# Nanobody substitutions against the exodeoxyribonuclease 7 small subunit

The target is the exodeoxyribonuclease 7 small subunit from Alphaproteobacteria, possibly a single domain of it: MTTTLSFEDAMKRLEEIVQFLERGNIPLEEAVQAYEEGMILKQFCLEKLEHAQLRIEKVAGVPKKEPESVE

The starting nanobody (VHH) is: QVQLVESGGGLVQPGRSLRLSCAASGYAISLSTNAWYRQAPGKQRELVASINVLDITKYADSVKGRFTISRDNGKNTVYLQMNSLKPEDTAVYYCNVRKDGYWGQGTQVTVSS

Backbone model:
Amino acid sequence: MTTTLSFEDAMKRLEEIVQFLERGNIPLEEAVQAYEEGMILKQFCLEKLEHAQLRIEKVAGVPKKEPESVE
Amino acid sequence: QVQLVESGGGLVQPGRSLRLSCAASGYAISLSTNAWYRQAPGKQRELVASINVLDITKYADSVKGRFTISRDNGKNTVYLQMNSLKPEDTAVYYCNVRKDGYWGQGTQVTVSS
């Protein structure tokens, strides 16, 4: 499943869900559903960070495609 | 208090387009899955399209490629763009903002020659 949602927008939604959960006097079923939606956003944000880390590692550690180390 | 107001329905000829809107108040739509359902006379209400907190969309097979669900979180509004309308799309369309609780009153869509 693909999405065009940015990391920054997903984080904003996650922050809003956290604020909603921190409000008092929320019906239990609403709190559970908000928590479930927050977990979806959290996992997405974690995957985006992991992908960014791998991309940084690839750039920092990848030699040029020309065979400089052979020469 | 959560309120949902659907609009944009009407009578149109086959092959034409309509855009339905669902303006929400009292609840931020970005915090849940939003959906459009429809109910034709004598039939059960059926899911037409949904969009989750990641903006991932799902569609009933009968509308894939013709309908597009979207939302504008700044306006707190959910949309259904309905293209290439067919007589079998005739129904009352309902907005749903949270899967178990918040429904609009519906807007009639009639597709007829």

Numbering is sequential along each chain, with no antibody scheme. The target's site combines its N-terminal loop with helical surface, where hydrophobic Ile17, Phe20, Ile40, Leu41 and Phe44 lie among polar Arg13, Glu16, Glu30, Gln33 and Glu37. The binder's CDR1 starts out against the stretch from Arg13 to Phe20, CDR2 reaches the N-terminus, Arg13 and the stretch from Glu37 to Phe44, and CDR3 meets Glu30 and Gln33.

Every structure and every verdict on binding here is a prediction from a modelled interface, not a measurement. Each trial alters the parent sequence, meaning the best design so far, and is compared with it. Substitutions always refer to the binder.

## Trial 1: p.Val53Ile/p.Gly101Ser

Q: Val53 in CDR2 rests on target Glu37, Ile40 and Leu41, and its backbone hydrogen-bonds to target Arg13. Gly101 in CDR3 has no stable contact. What does enlarging both do?

A: The variant ranks higher and becomes the parent sequence. Ile53 keeps the same partners and Ser101 finds none, so the contacts leave the gain unexplained.

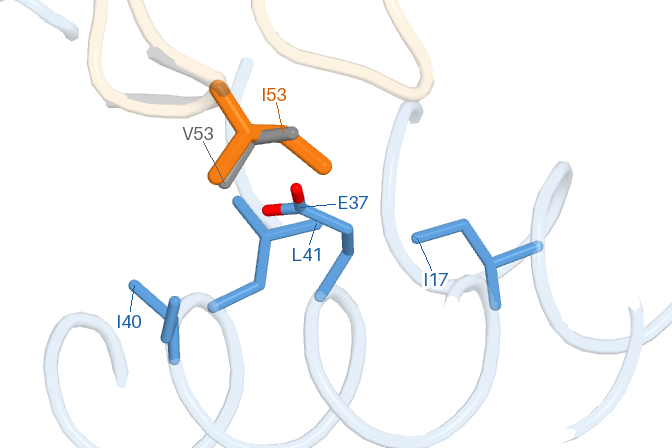
Close-up of p.Val53Ile with target Ile17, Glu37, Ile40 and Leu41, showing the old side chain in gray, the new in orange and target residues in blue. Dashes in these pictures mark polar contacts in a single prediction; the text goes by what most predictions agree on, which may be fewer bonds.

## Trial 2: p.Ile53Thr/p.Arg98Val

Q: Ile53 lies against target Glu37, Ile40 and Leu41. Arg98 in CDR3 touches target Glu30 and hydrogen-bonds to Gln33. How do smaller replacements fare?

A: They rank far lower, with no reliable pose. Threonine brings a hydroxyl to a largely hydrophobic patch, and valine lacks arginine's reach and hydrogen bonding. Either could be responsible.

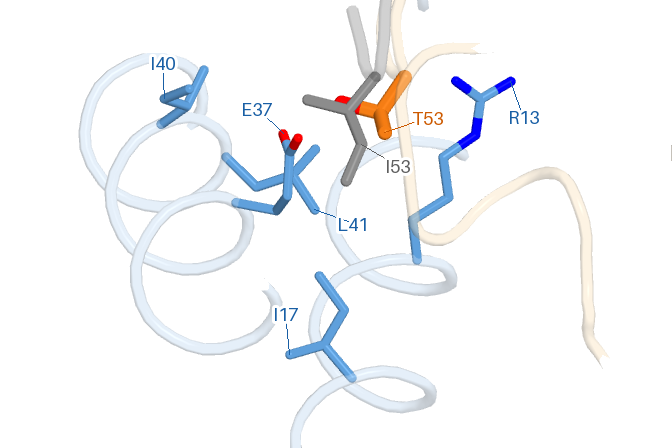
p.Ile53Thr overlaid on the parent's pose, near target Arg13, Ile17, Glu37, Ile40 and Leu41.

## Trial 3: p.Leu31Asn/p.Arg98Leu

Q: Leu31 in CDR1 contacts target Glu16 and Ile17, while Arg98 meets target Glu30 and Gln33. What if the first turns polar and the second nonpolar?

A: The ranking falls sharply, and the binder cannot be placed with confidence. Each substitution plausibly mismatches its surroundings: an amide beside target Ile17, and a hydrocarbon beside polar groups.

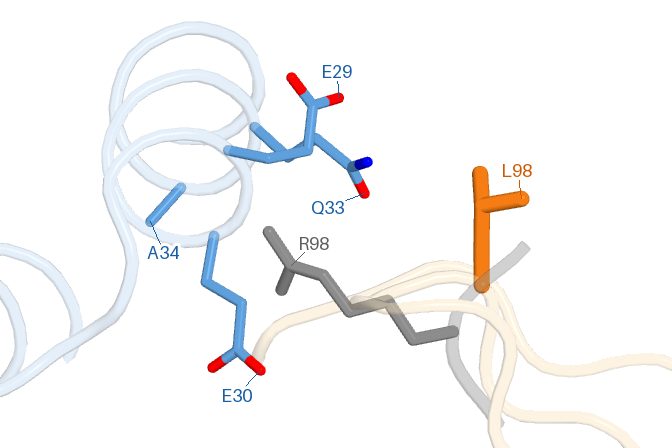
p.Arg98Leu overlaid on the parent's pose, near target Glu29, Glu30, Gln33 and Ala34.

## Trial 4: p.Tyr27Phe/p.Arg98Gly

Q: Tyr27 in CDR1 has no lasting contact, whereas Arg98 hydrogen-bonds to target Gln33. What follows from removing the tyrosine's hydroxyl and the arginine's whole side chain?

A: This pair ranks far lower and has no dependable pose. Since the change at 27 is mild, losing Arg98 is the likelier cause, though it is not tested alone.

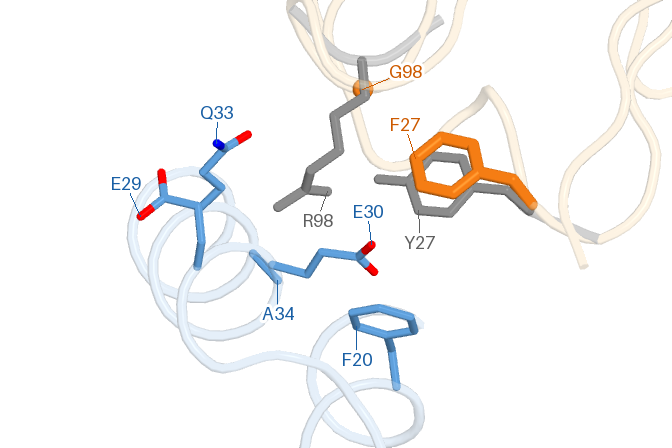
p.Tyr27Phe/p.Arg98Gly overlaid on the parent's pose, near target Phe20, Glu29, Glu30, Gln33 and Ala34.

## Trial 5: p.Thr57Leu/p.Ser101Phe

Q: Neither Thr57 in CDR2 nor Ser101 in CDR3 touches the target consistently. How do larger hydrophobic residues compare?

A: They rank higher, and both are carried forward. Phe101 lies against target Glu29, Glu30 and Gln33, perhaps covering the carbon portions of those polar side chains. Leu57 makes no stable contact, but an indirect contribution remains possible.

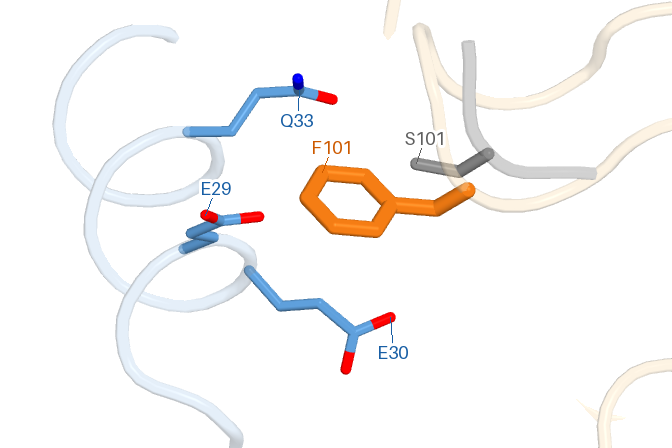
p.Ser101Phe with target Glu29, Glu30 and Gln33.

## Trial 6: p.Ser30Ile/p.Leu31Ser/p.Arg98Glu

Q: In CDR1, Ser30 touches target Arg13, and Leu31 touches target Arg13, Glu16 and Ile17. Arg98 now contacts target Phe20, forms a salt bridge with Glu30, and hydrogen-bonds to Gln33 and the Glu30 backbone. What happens when all three change?

A: The design ranks much lower, and its placement is uncertain. Glu98 would face a like charge in target Glu30, while Ser31 would offer less hydrophobic surface. The effect of Ile30 cannot be separated from these.

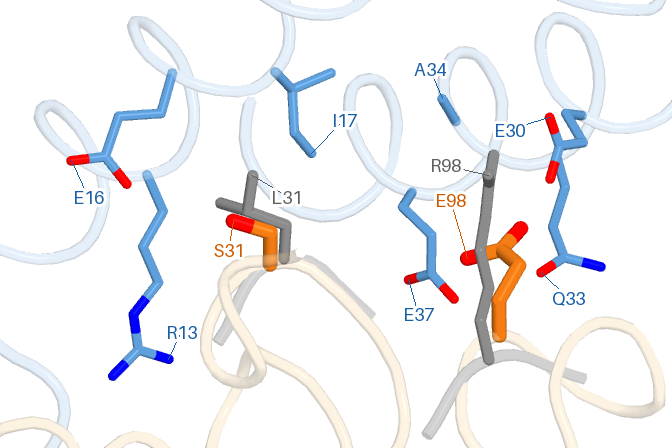
p.Leu31Ser and p.Arg98Glu overlaid on the parent's pose, near target Arg13, Glu16, Ile17, Glu30, Gln33 and Glu37.

## Trial 7: p.Ser32Tyr/p.Ile53His

Q: Ser32 in CDR1 only grazes target Glu37, and Ile53 sits against that residue and its neighbours Ile40 and Leu41. What do rings at both positions do?

A: No convincing pose emerges, and the variant ranks far lower. Tyrosine may crowd the interface, and polar, flat histidine may fit poorly where a branched hydrocarbon sat.

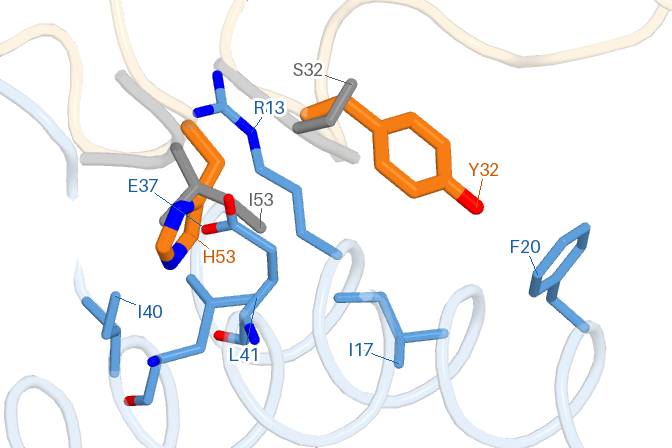
p.Ser32Tyr/p.Ile53His overlaid on the parent's pose, near target Arg13, Ile17, Phe20, Glu37, Ile40 and Leu41.

## Trial 8: p.Leu54Tyr/p.Asp55Glu

Q: In CDR2, Leu54 nestles against target Ile40, Leu41 and Phe44, its backbone hydrogen-bonding to target Thr3. Asp55 forms a salt bridge with target Arg13. How does added length affect them?

A: It leaves the binder ranked far lower, without a trustworthy pose. Tyrosine may be too bulky for the patch, or glutamate may misplace the charge it preserves.

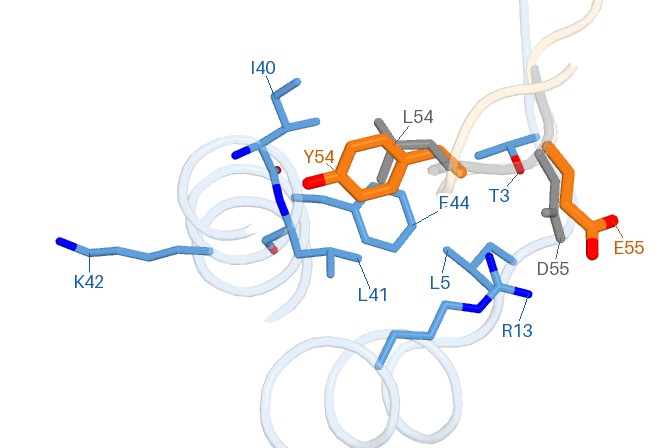
p.Leu54Tyr/p.Asp55Glu overlaid on the parent's pose, near target Thr3, Leu5, Arg13, Ile40, Leu41 and Phe44.

## Trial 9: p.Ile53Val/p.Leu57Thr/p.Phe101Ser

Q: Ile53 contacts target Glu37, Ile40 and Leu41, Leu57 has no regular partner, and Phe101 covers target Glu29, Glu30 and Gln33. Where does a return to earlier residues rank?

A: Lower, so the parent sequence stays. Val53 retains the contacts, Thr57 has no stable ones, and Ser101 merely brushes target Gln33. Binder Ile56 gains target Thr3, but Arg98 loses its hydrogen bonds to target Gln33 and the Glu30 backbone. A looser CDR3 may explain the decline.

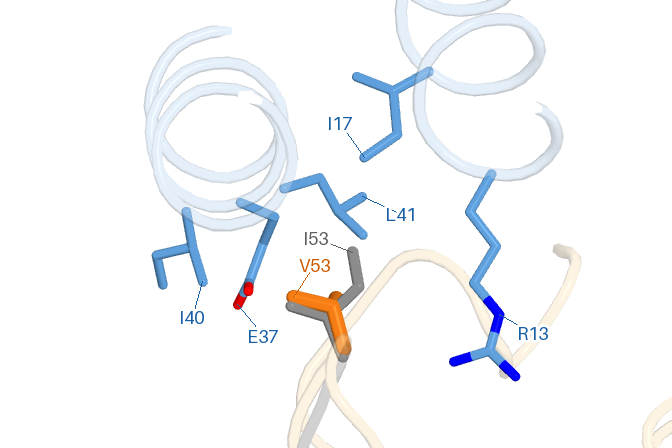
p.Ile53Val with target Arg13, Ile17, Glu37, Ile40 and Leu41.

## Trial 10: p.Ala28Pro/p.Thr33Arg/p.Tyr102Asn

Q: In CDR1, Ala28 has no stable contact and Thr33 skims target Glu37. Tyr102 in CDR3 hydrogen-bonds to target Glu30. What is their combined replacement worth?

A: It ranks higher, and all three enter the parent sequence. Neither Pro28 nor Asn102 holds a contact, and Arg33 only skims target Glu37, so contacts do not explain the result. Proline might stiffen the loop, or arginine might complement the acidic surface nearby.

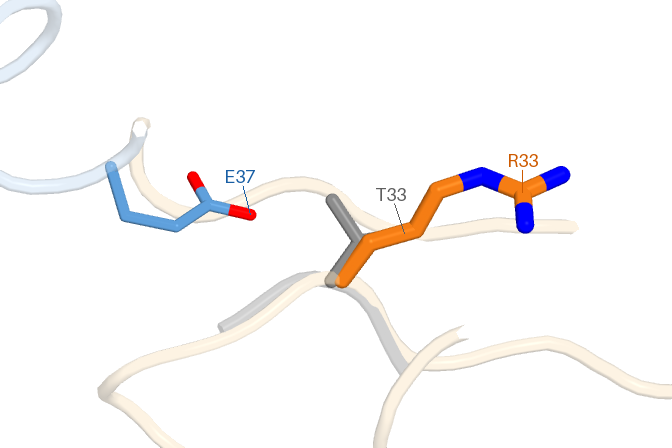
p.Thr33Arg with target Glu37.

## Trial 11: p.Asp55Leu/p.Lys99Pro

Q: Asp55 pairs with target Arg13, and the backbone of Lys99 in CDR3 hydrogen-bonds to target Gln33. What do two nonpolar replacements bring?

A: A far lower rank and no credible pose. Leucine cannot form the salt bridge, and proline, rigid and lacking a backbone NH, could distort CDR3 beside Arg98.

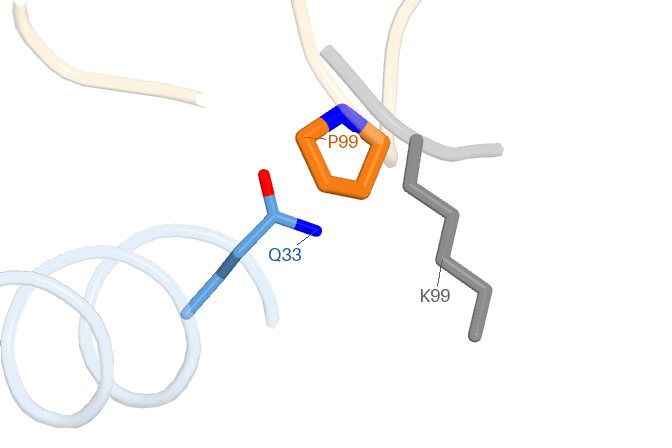
p.Lys99Pro overlaid on the parent's pose, near target Gln33.

## Trial 12: p.Ile53Val/p.Phe101Gly

Q: Ile53 leans on target Glu37, Ile40 and Leu41, and Phe101 on target Glu29, Glu30 and Gln33. What does restoring the starting residues do?

A: The two designs rank about level, and the parent sequence is retained. Val53 keeps the same partners, while Gly101 has no stable contact. The ring seems dispensable in this background, unless valine offsets its loss.

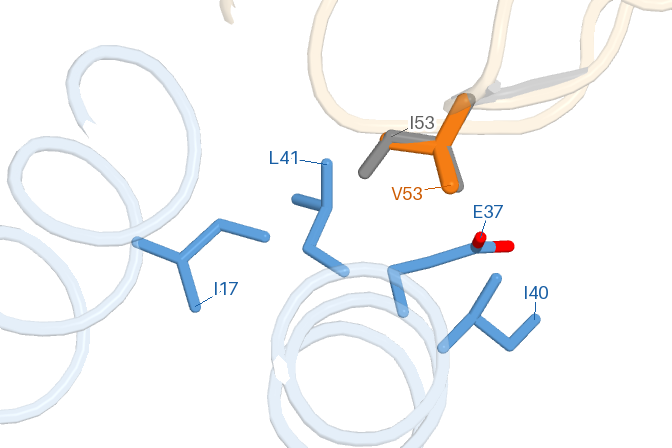
p.Ile53Val with target Ile17, Glu37, Ile40 and Leu41.

## Trial 13: p.Ser30Glu/p.Arg33Thr/p.Phe101Lys

Q: Binder Ser30 touches target Arg13, binder Arg33 grazes target Glu37, and Phe101 meets target Glu29, Glu30 and Gln33. How does redistributing charge turn out?

A: The variant ranks far lower, with its pose unresolved. Both new charges would sit near opposite ones, but that evidently does not suffice. Crowding, the cost of burying charge, or the loss of Arg33 might be responsible.

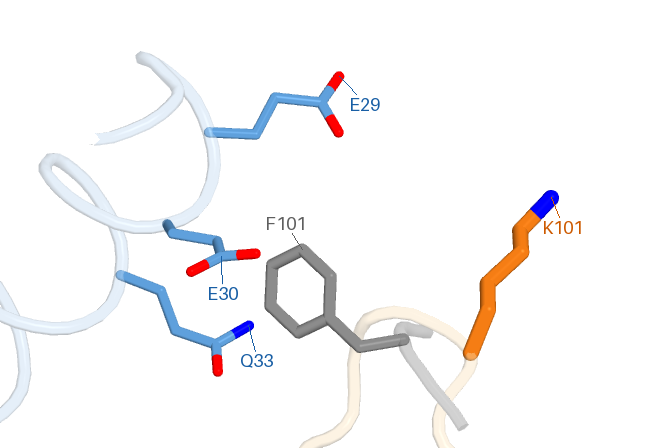
p.Phe101Lys overlaid on the parent's pose, near target Glu29, Glu30 and Gln33.

## Trial 14: p.Tyr27Leu/p.Ser30Val/p.Leu54Ser

Q: Tyr27 now rests on target Phe20, Ser30 on target Arg13, and Leu54 on target Ile40, Leu41 and Phe44. What comes of changing them together?

A: The design drops far below the parent sequence and lacks a reliable pose. Serine would leave Leu54's hydrophobic patch poorly covered, a likely cause, although either CDR1 substitution may contribute.

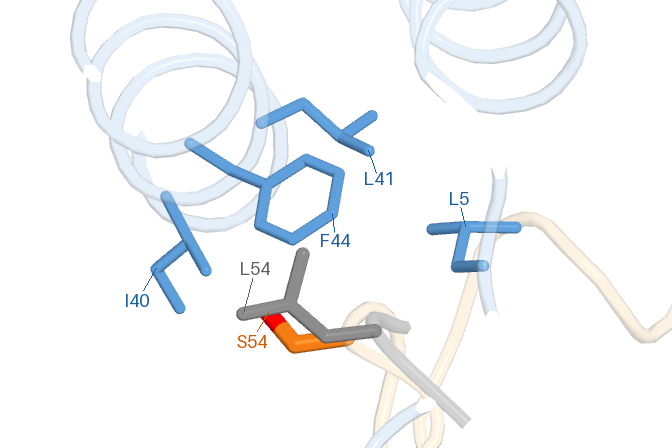
p.Leu54Ser overlaid on the parent's pose, near target Leu5, Ile40, Leu41 and Phe44.

## Trial 15: p.Ile53Val/p.Phe101Leu

Q: Ile53 still contacts target Glu37, Ile40 and Leu41, and Phe101 target Glu29, Glu30 and Gln33. How does valine fare when paired with leucine?

A: This combination ranks higher and becomes the parent sequence. Val53 keeps its partners, and Leu101 lies against target Glu30 and Gln33. Arg98 gains packing against target Gln33, though its hydrogen bond to the target's Glu30 backbone disappears, as does Lys99's to Gln33. Trial 12 differs only by glycine at 101, which points to leucine, perhaps through a snugger fit.

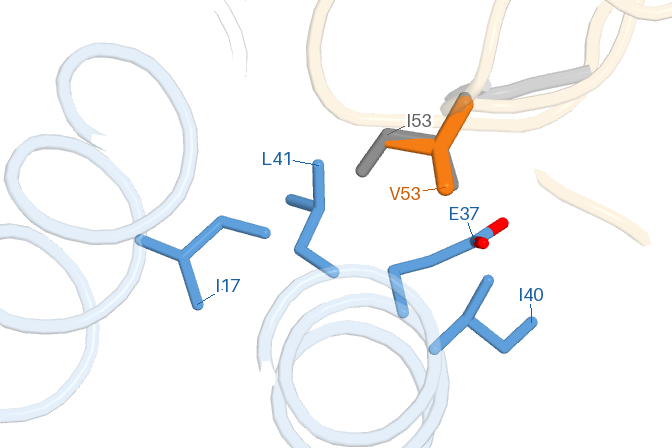
p.Ile53Val with target Ile17, Glu37, Ile40 and Leu41.

## Trial 16: p.Pro28Arg/p.Asp55Met

Q: Pro28 has no regular partner, and Asp55 forms its salt bridge with target Arg13. What happens when the first gains a charge and the second loses one?

A: The variant ranks lower and is set aside. Arg28 forms a salt bridge with target Glu16, and Met55 lies against target Thr3, Thr4 and Leu5. However, the bridge to target Arg13 is gone, Ser30 loses that same partner, and Leu54 loses target Leu5 and its backbone hydrogen bond to Thr3. The new contacts apparently fail to compensate.

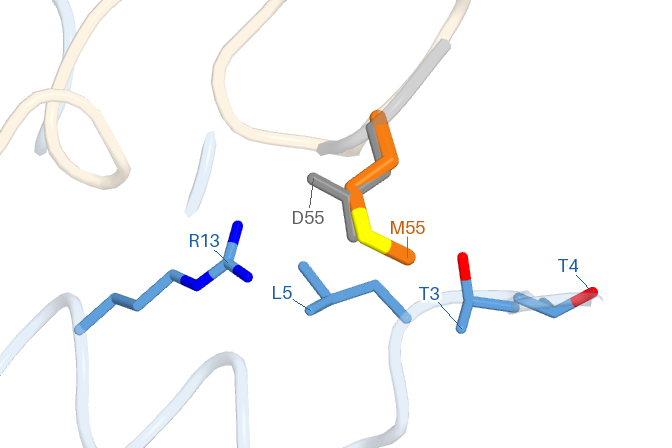
p.Asp55Met with target Thr3, Thr4, Leu5 and Arg13.

## The resulting design

The best design comes from trial 15: QVQLVESGGGLVQPGRSLRLSCAASGYPISLSRNAWYRQAPGKQRELVASINVLDILKYADSVKGRFTISRDNGKNTVYLQMNSLKPEDTAVYYCNVRKDLNWGQGTQVTVSS

It carries p.Ala28Pro/p.Thr33Arg/p.Thr57Leu/p.Gly101Leu/p.Tyr102Asn, ranks far higher than the start, and has a confidently predicted interface.

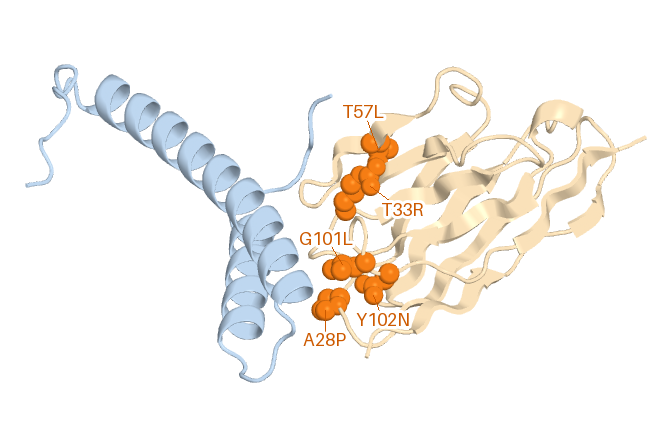
The whole final complex, with the target in pale blue, the binder in pale orange and side chains that differ from the start as orange spheres.

## What this target wants from a binder

The predictions favor a hydrophobic core of moderately sized side chains: valine or isoleucine at 53 against target Ile40 and Leu41, Leu54 reaching target Leu5 and Phe44, and Leu31 against target Ile17. Around it, Ser30 and Asp55 meet target Arg13, Tyr27 meets target Phe20, and the backbone of Arg33 hydrogen-bonds to target Glu37. In CDR3, they favor Arg98 paired with target Glu30, and Leu101 against target Glu30 and Gln33.

They disfavor variants that replace Arg98 or Asp55, put polar or ring-bearing residues at 53 or 54, make 31 polar, or introduce proline at 99. Adding a charge opposite a target charge is no guarantee of a higher rank. Because every trial combines substitutions, these preferences for individual positions remain inferences.